User: The target is a putative methylated DNA-protein cysteine methyltransferase from Gammaproteobacteria, or possibly one domain of it. Where does this 84-residue minibinder sit on it?

Target sequence: MNDSQKIYQVLHSIPKGRLCSYGEVAKLAGLPGKARWVGKLLSQLPADSKLPWFRVINAQGKISFPPGSESHSRQLNHLIEEGSADHQGKILWRECRWC

Starting binder: MKKSKKEEAEEDLIILLLFASIDELLEKNIPIYDEEEFERELQRIYDELMEEFPGVSEEAREKLREEIEIVLEEFREDKRERQQ

Computed backbone of the complex, before any changes:
């Protein structure tokens, strides 16, 4: 199984309502130190991808896209829908961190 | 004047790579406790991204610099809390 397939398996495995950082996804995939590459693979996913890309945020517990951008809003809406962010848009990093 | 979907996708890629690179930095260099070292590493990440994406607008470059300043300020705040 190639490295991108290992990362995709980890993405698929993140449960609904849980969150991981880019580095945690890389570590779980057996690729410690490859956080940047995880970010690159996420950015290359098609818009209609069924992989739960939105469950991956940065290690600071925040969505990487700037607040107010369309990309930020799209990801945050997924998190609110799943309960990993509250109705005010606060990401519940400590409560929902899977790893 | 309006951004195309291609320009938005490129800017999204750059910002994701920025924060994924920061995650990678923090994971590889767990004992970075020096603010000056952290700032130098953030500058290195920025410079590498600008070389990788030389056609990105000055507006996007400025936004990336602003994000880096936020990250650096958060590092300062976290360090102050640990010393208290």
């Amino acid at each position: 199984m190639n490295d991108s397939q290992k990362i995709y398996q980890v993405l698929h495995s993140i449960p609904k309502g849980r969150l991981c950082s880019y580095g945690e996804v890389a570590k779980l995939a057996g690729l410690p130190g490859k956080a940047r590459w995880v970010g690159k693979l996420l950015s290359q996913l098609p818009a209609d991808s069924k992989l739960p890309w939105f469950r991956v945020i940065n290690a600071q517990g925040k969505i990487s896209f700037p607040p107010g951008s369309e990309s930020h809003s799209r990801q945050l809406n997924h998190l609110i829908e799943e309960g990993s962010a509250d109705h005010q848009g606060k990401i519940l990093w400590r409560e929902c961190r899977w790893c | 004047m309006k951004k195309s979907k291609k320009e938005e996708a490129e800017e999204d890629l750059i910002i994701l790579l920025l924060f994924a690179s920061i995650d990678e930095l923090l994971e590889k260099n767990i004992p970075i406790y020096d603010e000056e070292e952290f700032e130098r590493e953030l500058q290195r990440i920025y410079d590498e991204l600008m070389e990788e994406f030389p056609g990105v607008s000055e507006e996007a470059r400025e936004k990336l610099r602003e994000e880096i300043e936020i990250v650096l300020e958060e590092f300062r705040e976290d360090k102050r809390e640990r010393q208290q």

Reply: Its first helix lies across the target's helical residues Tyr22, Arg36, Lys40 and Ser43, and reaches a loop running from Asn58 to Pro67. The binder's second helix approaches Arg36, while its third lies beside that loop. All structures and effects here come from computational predictions assessed at the interface, not from measurements.

User: With the starting binder as the template, what does Leu49Met do?

Reply: The modelled interface deteriorates. Leucine and methionine alike only graze the target's Arg36 from the second helix. The binder's Glu48 and Glu52 gain salt bridges to the target's Arg36 and Lys40, respectively, so the contacts don't explain the decline.

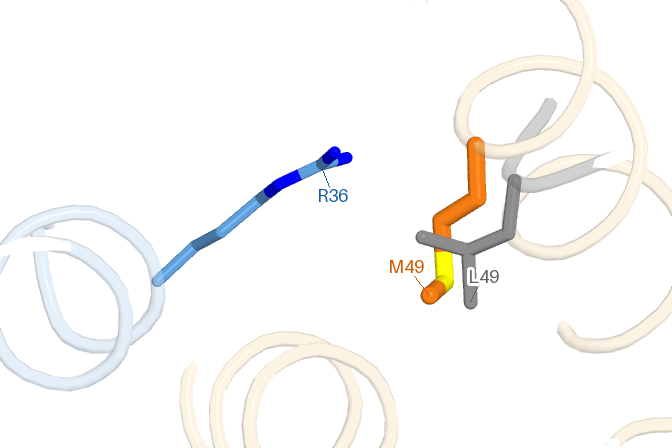
Leu49Met near the target's Arg36, with the old side chain gray, the new one orange and target residues blue. In every panel, a dashed line is a polar contact in that particular model; the discussion ignores those that don't recur across predictions.

User: What about Phe19Ile?

Reply: The predicted effect is strongly negative, and the mutant cannot be placed reliably on the target. In the template, this first-helix phenylalanine rests against the target's Asn58 and Ser64. A shorter, branched isoleucine probably cannot cover the same surface as the flat ring.

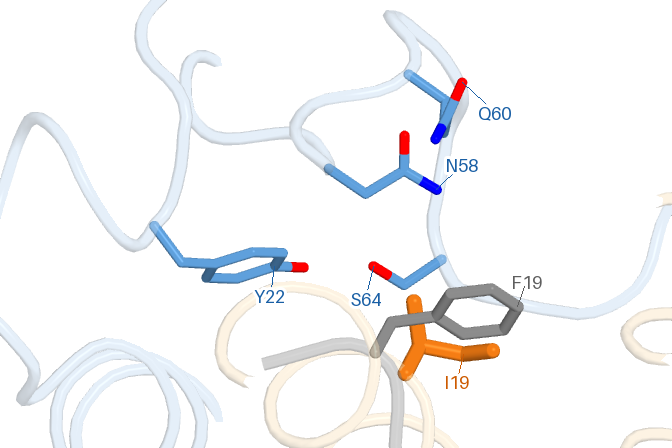
Phe19Ile with the target's Tyr22, Asn58, Gln60 and Ser64.

User: How does Leu17Asp/Glu74Trp fare?

Reply: This pair is predicted to diminish binding. On the first helix, Leu17 lies against the target's Arg36 and Lys40, and aspartate forms salt bridges with both. On the third, Trp74 gives up glutamate's salt bridge to the target's Lys62 and leans on Gln60. The new charge pairs may not repay the loss of leucine's nonpolar surface, but either substitution could be responsible.

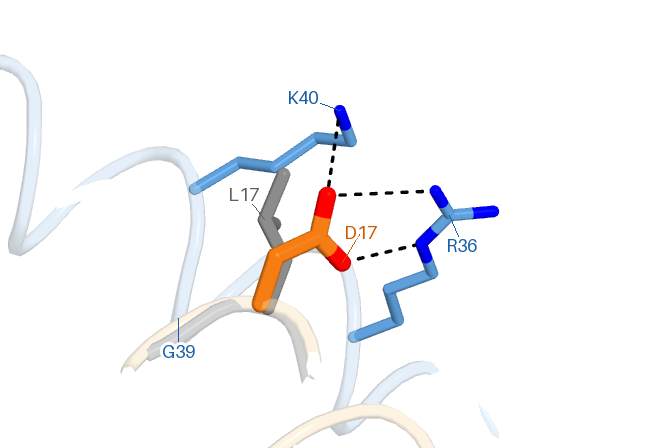
Leu17Asp with the target's Arg36, Gly39 and Lys40.

User: And Asp23Ile/Glu27Trp?

Reply: The modelled interface deteriorates sharply, leaving no trustworthy placement. The binder's Asp23 hydrogen-bonds to the target's backbone at Tyr22 and Ala59, which an isoleucine side chain cannot do. Glu27, further along the first helix, only brushes the target's Gly23, Lys27 and Gly33. Losing the hydrogen bonds is a plausible cause, though the bulky tryptophan may contribute.

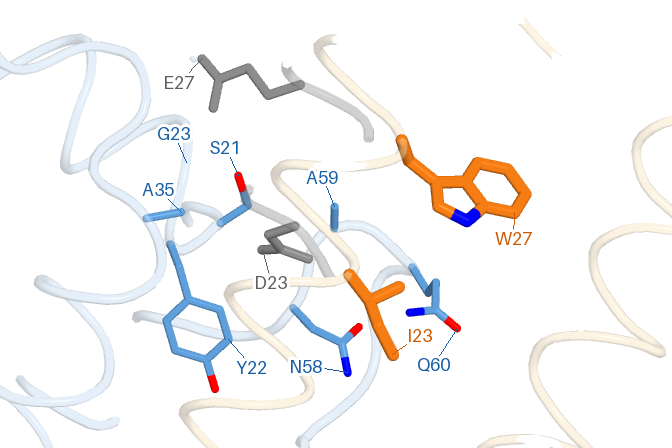
Asp23Ile/Glu27Trp overlaid on the template's pose, near the target's Tyr22, Gly23, Asn58 and Ala59.

User: What happens with Lys63Tyr?

Reply: It is predicted to boost binding greatly, and this mutant becomes the template. Lysine on the third helix touches the target's Pro66; tyrosine keeps that contact and adds a hydrogen bond to the backbone of Ser64. The binder's Ile15 also gains contact with the target's Ser64 and Pro66, and Leu16 with Leu42, although Asp23 loses touch with Asn58. Aromatic rings sit well against proline, and this one may help seat the loop against both helices.

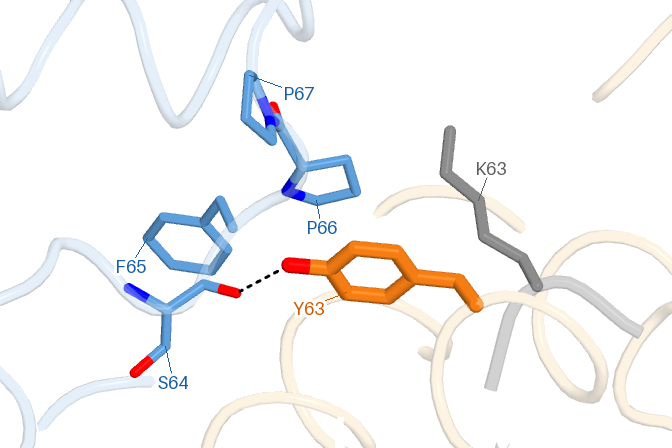
Lys63Tyr with the target's Ser64, Phe65, Pro66 and Pro67.

User: Does Tyr33Leu change anything?

Reply: The modelled interface is essentially unchanged, so the template keeps tyrosine. This position lies in a binder loop, where neither side chain makes lasting contact with the target.

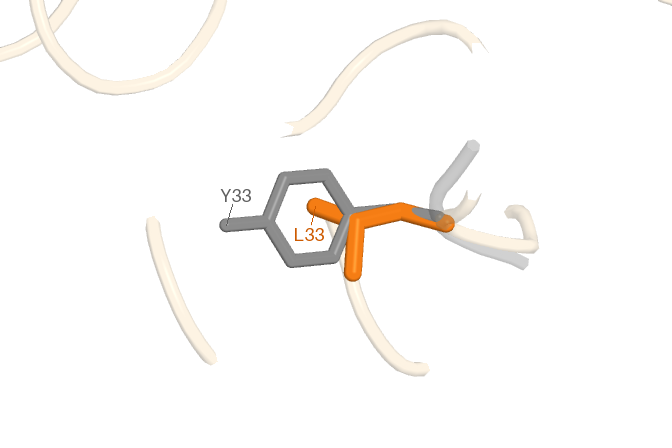
Tyr33Leu, with no target residue close enough to be drawn.

User: What about Glu74Ile?

Reply: The predicted effect is neutral, and the template stays. The binder's Glu74 now only skims the target's Gln60 and Lys62. Isoleucine settles against Gln60, but the binder's Ala20 loses contact with the target's Arg36, and its Glu24 loses a hydrogen bond to the Ala35 backbone. These changes may cancel out.

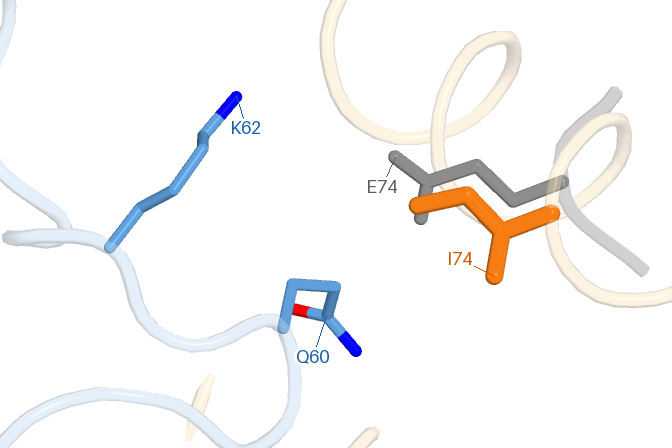
Glu74Ile with the target's Gln60 and Lys62.

User: How does Ile15Lys/Glu27Arg turn out?

Reply: The pair is predicted to diminish binding severely, with no dependable arrangement of the complex. In the template, Ile15 nestles against the target's Ser64, Phe65 and Pro66, and Glu27 forms a salt bridge with the target's Lys27. Lysine would bring charge into a largely nonpolar patch, while arginine would face a like charge. Either could do the damage.

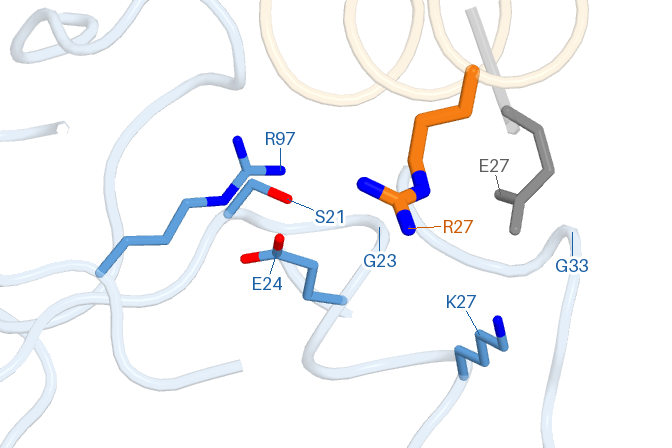
Glu27Arg with target residues including Gly23, Glu24, Lys27 and Arg97.

User: And Phe19His?

Reply: The modelled interface deteriorates greatly. Histidine retains the contacts with the target's Asn58 and Ser64 and even hydrogen-bonds to Asn58. However, the binder's Ile15 loses the target's Ser64 and Phe65, and Leu13 loses Ser43. Together with the isoleucine result, this suggests that a large, nonpolar ring is needed to seat the first helix.

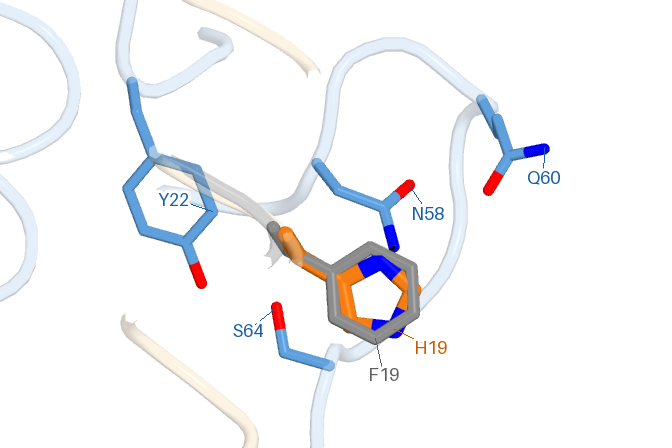
Phe19His with the target's Tyr22, Asn58, Gln60 and Ser64.

User: What does Ser21Leu do in the binder?

Reply: Predicted binding holds about level, so serine stays. Both side chains only graze the target's Arg36 from the first helix. The binder's Ala20 swaps contact with Arg36 for Ala35, and Phe19 reaches the target's Tyr22, with no evident net benefit.

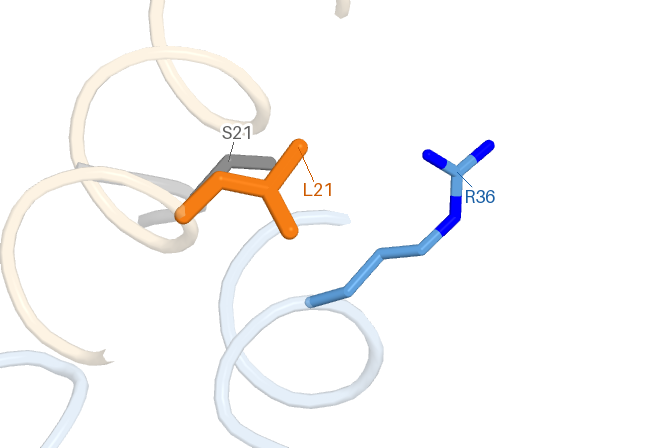
The binder's Ser21Leu beside the target's Arg36.

User: How about Glu27Tyr?

Reply: The predicted effect is negligible, and the template is kept. Tyrosine exchanges the salt bridge to the target's Lys27 for contact with the target's Gly23 and Glu24. That bridge therefore seems replaceable, and an aromatic ring can be accommodated here.

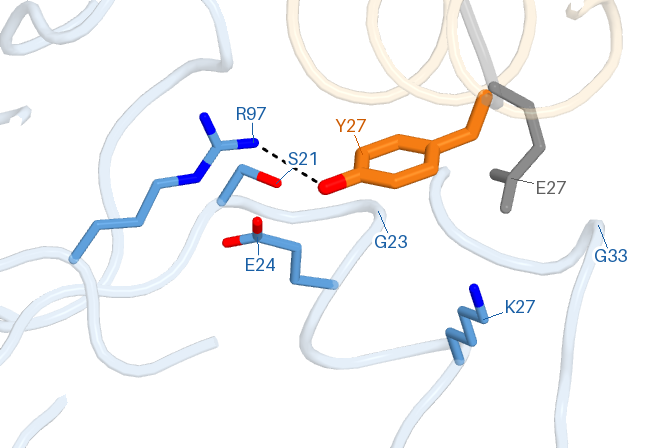
Glu27Tyr with target residues including Gly23, Glu24 and Lys27.

User: What comes of Ala20Gly?

Reply: The modelled interface improves, and glycine joins the template. Alanine sits against the target's Tyr22 and Arg36, whereas glycine only lightly touches these and Ala35. The binder's Phe19 gains contact with Tyr22, while Asp23 loses contact with Ala59. Glycine usually costs helix stability, but removing the methyl group may let the first helix settle better in a tight spot.

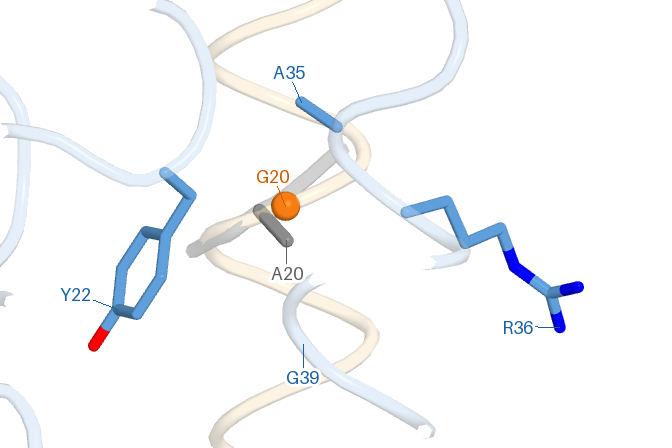
Ala20Gly with the target's Tyr22, Ala35, Arg36 and Gly39.

User: And Leu49Lys?

Reply: The predicted effect is strongly negative, and the binder's position becomes uncertain. Leu49 makes only glancing contact with the target's Arg36, which could repel lysine. Since uncharged methionine also does worse, leucine's shape may matter for supporting the binder's own helices.

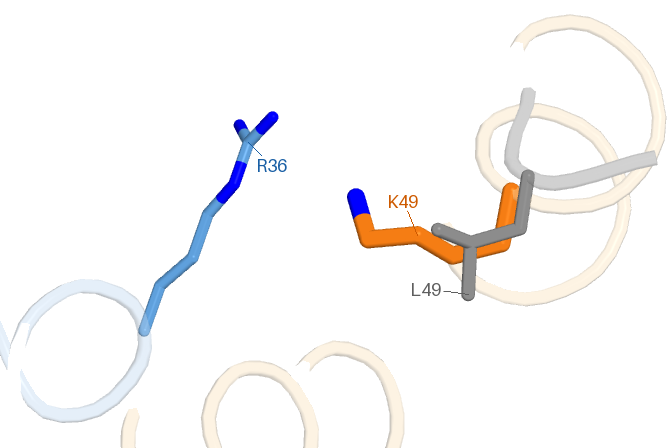
Leu49Lys near the target's Arg36.

User: What does Glu52Thr do?

Reply: The modelled interface is about the same, so glutamate remains. Threonine loses the salt bridge to the target's Arg36 and makes no consistent contact of its own. The binder's Glu48, a turn away on the second helix, pairs with Arg36 instead, which probably compensates.

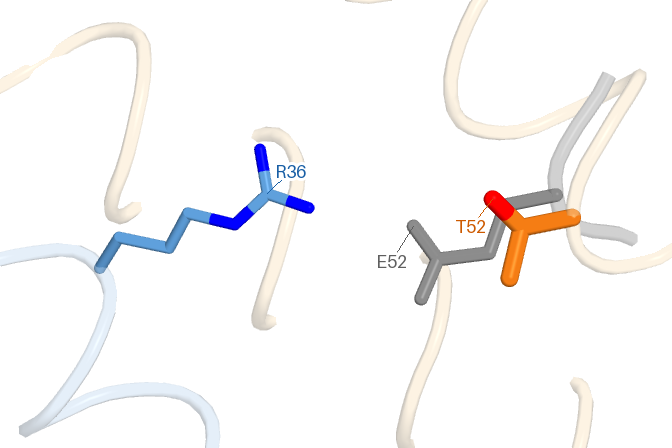
Glu52Thr near the target's Arg36.

User: What about Tyr63Ile?

Reply: It is predicted to diminish binding. Isoleucine still touches the target's Pro66, but cannot make tyrosine's hydrogen bonds to the backbone of Ser64 and Phe65 in this template. The binder's Ile15 also loses the target's Ser64 and Pro66, and Val71 loses Gln60. As with lysine, touching the proline appears insufficient without tyrosine's ring and hydroxyl.

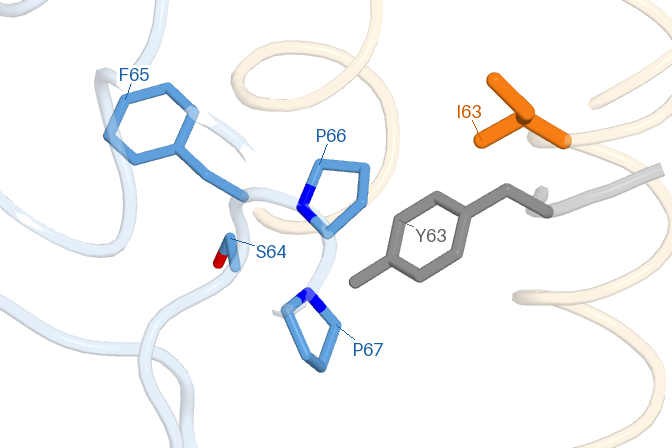
Tyr63Ile with the target's Ser64, Phe65, Pro66 and Pro67.

User: How does Asp23Glu/Ala60Val fare?

Reply: The predicted effect is positive, and both substitutions enter the template. Glutamate keeps aspartate's current hydrogen bonds to the target's backbone at Tyr22 and Gly23, adds one to the target's Ser21, and reaches Ala35 and Ala59. The binder's Glu8 also gains a salt bridge with the target's Arg74. Position 60, on the third helix, has no sustained target contact with either residue. Glutamate's longer reach is the likelier explanation, but valine's contribution cannot be separated.

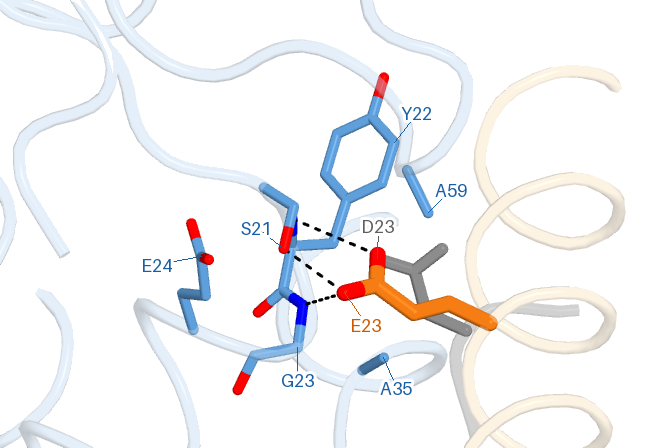
Asp23Glu with target residues including Ser21, Tyr22, Gly23, Ala35 and Ala59.

User: And Leu13Arg/Glu58Gln?

Reply: The modelled interface deteriorates markedly. On the first helix, Leu13 rests against the target's Lys40 and Ser43. Arginine keeps the Ser43 contact but brings positive charge close to Lys40, and the binder's Val71 loses the target's Gln60. Position 58, on the third helix, stays clear of the target. Repulsion is plausible, though this pair alone cannot assign the cause.

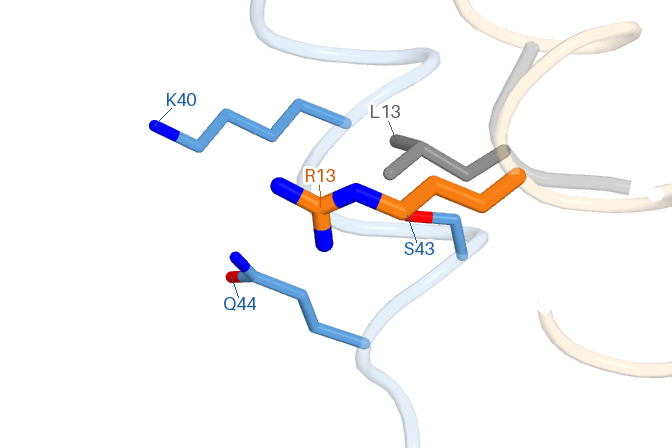
Leu13Arg, from the double mutant, with the target's Lys40, Ser43 and Gln44.

User: What about Lys28Asn?

Reply: Predicted binding hardly changes, and lysine stays. Neither residue at this binder loop position engages the target consistently.

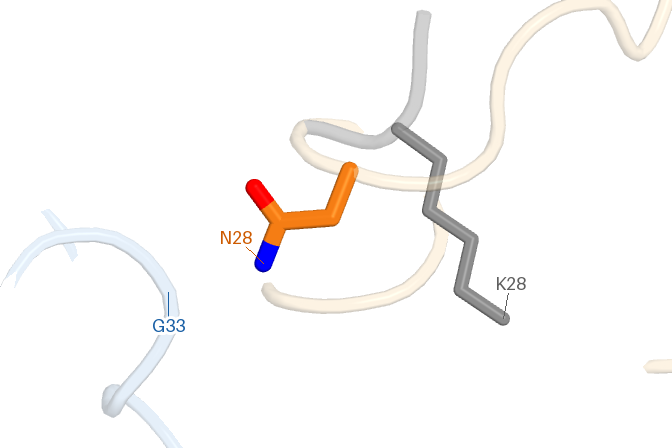
Lys28Asn near the target's Gly33.

User: What does Leu13Arg do by itself?

Reply: The predicted effect is negative, though milder than with Glu58Gln. Arginine touches the target's Ser43 but loses leucine's contact with Lys40. The binder's Val71 again loses Gln60, despite a new backbone hydrogen bond between its Gly20 and the target's Arg36. Leucine probably suits the nonpolar stem of Lys40 better. The contacts don't settle why the double mutant falls further.

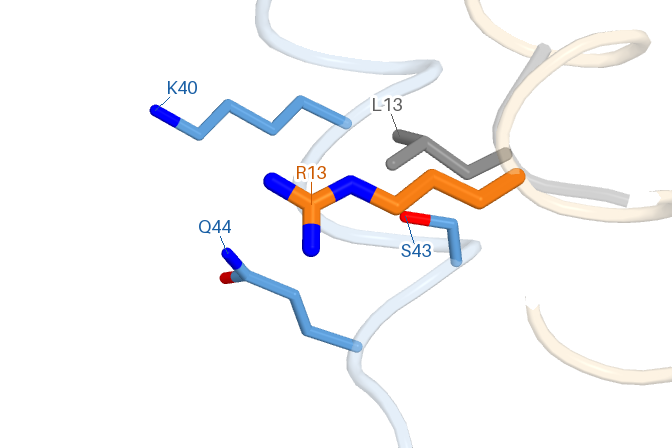
Leu13Arg alone with the target's Lys40, Ser43 and Gln44.

User: Which design comes out best overall?

Reply: The template carrying Ala20Gly/Asp23Glu/Ala60Val/Lys63Tyr. Its interface is confidently predicted, and its computed binding is far better than that of the starting binder.

Final sequence: MKKSKKEEAEEDLIILLLFGSIEELLEKNIPIYDEEEFERELQRIYDELMEEFPGVSEEVREYLREEIEIVLEEFREDKRERQQ

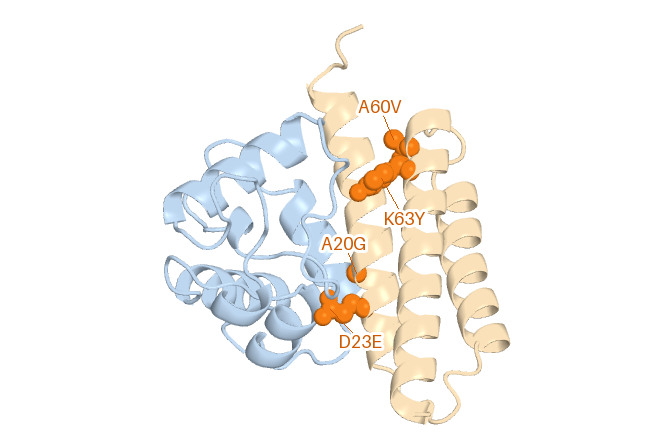
The final complex, with the target pale blue, the binder pale orange and side chains that differ from the start as orange spheres.

User: So what does this target want from a binder?

Reply: The predictions favor a first helix with a nonpolar face. That means Leu13 and Leu17 against the target's Lys40, Ser43 and Arg36, Ile15 and Leu16 around its Phe65, and Phe19 beside its Asn58 and Ser64. They favor minimal bulk at binder position 20, next to the target's Tyr22 and Arg36, and tyrosine at 63 to meet Pro66 and hydrogen-bond to the loop backbone. An acidic side chain at 23 suits the target's backbone at Tyr22 and Gly23, with glutamate preferred in combination with Val60. Leucine is favored at 49 despite its slight contact.

Binder positions 21, 27, 28, 33, 52 and 74 each tolerate the single substitution tried there. The predictions argue against replacing Phe19 or Tyr63, and against positive charge at 13 or 49, near the target's Lys40 and Arg36. Charge at 15 or 17, arginine at 27 and a nonpolar residue at 23 also look risky, though that evidence comes only from paired substitutions. An added salt bridge or hydrogen bond does not ensure better predicted binding, especially when it comes at the cost of nonpolar packing.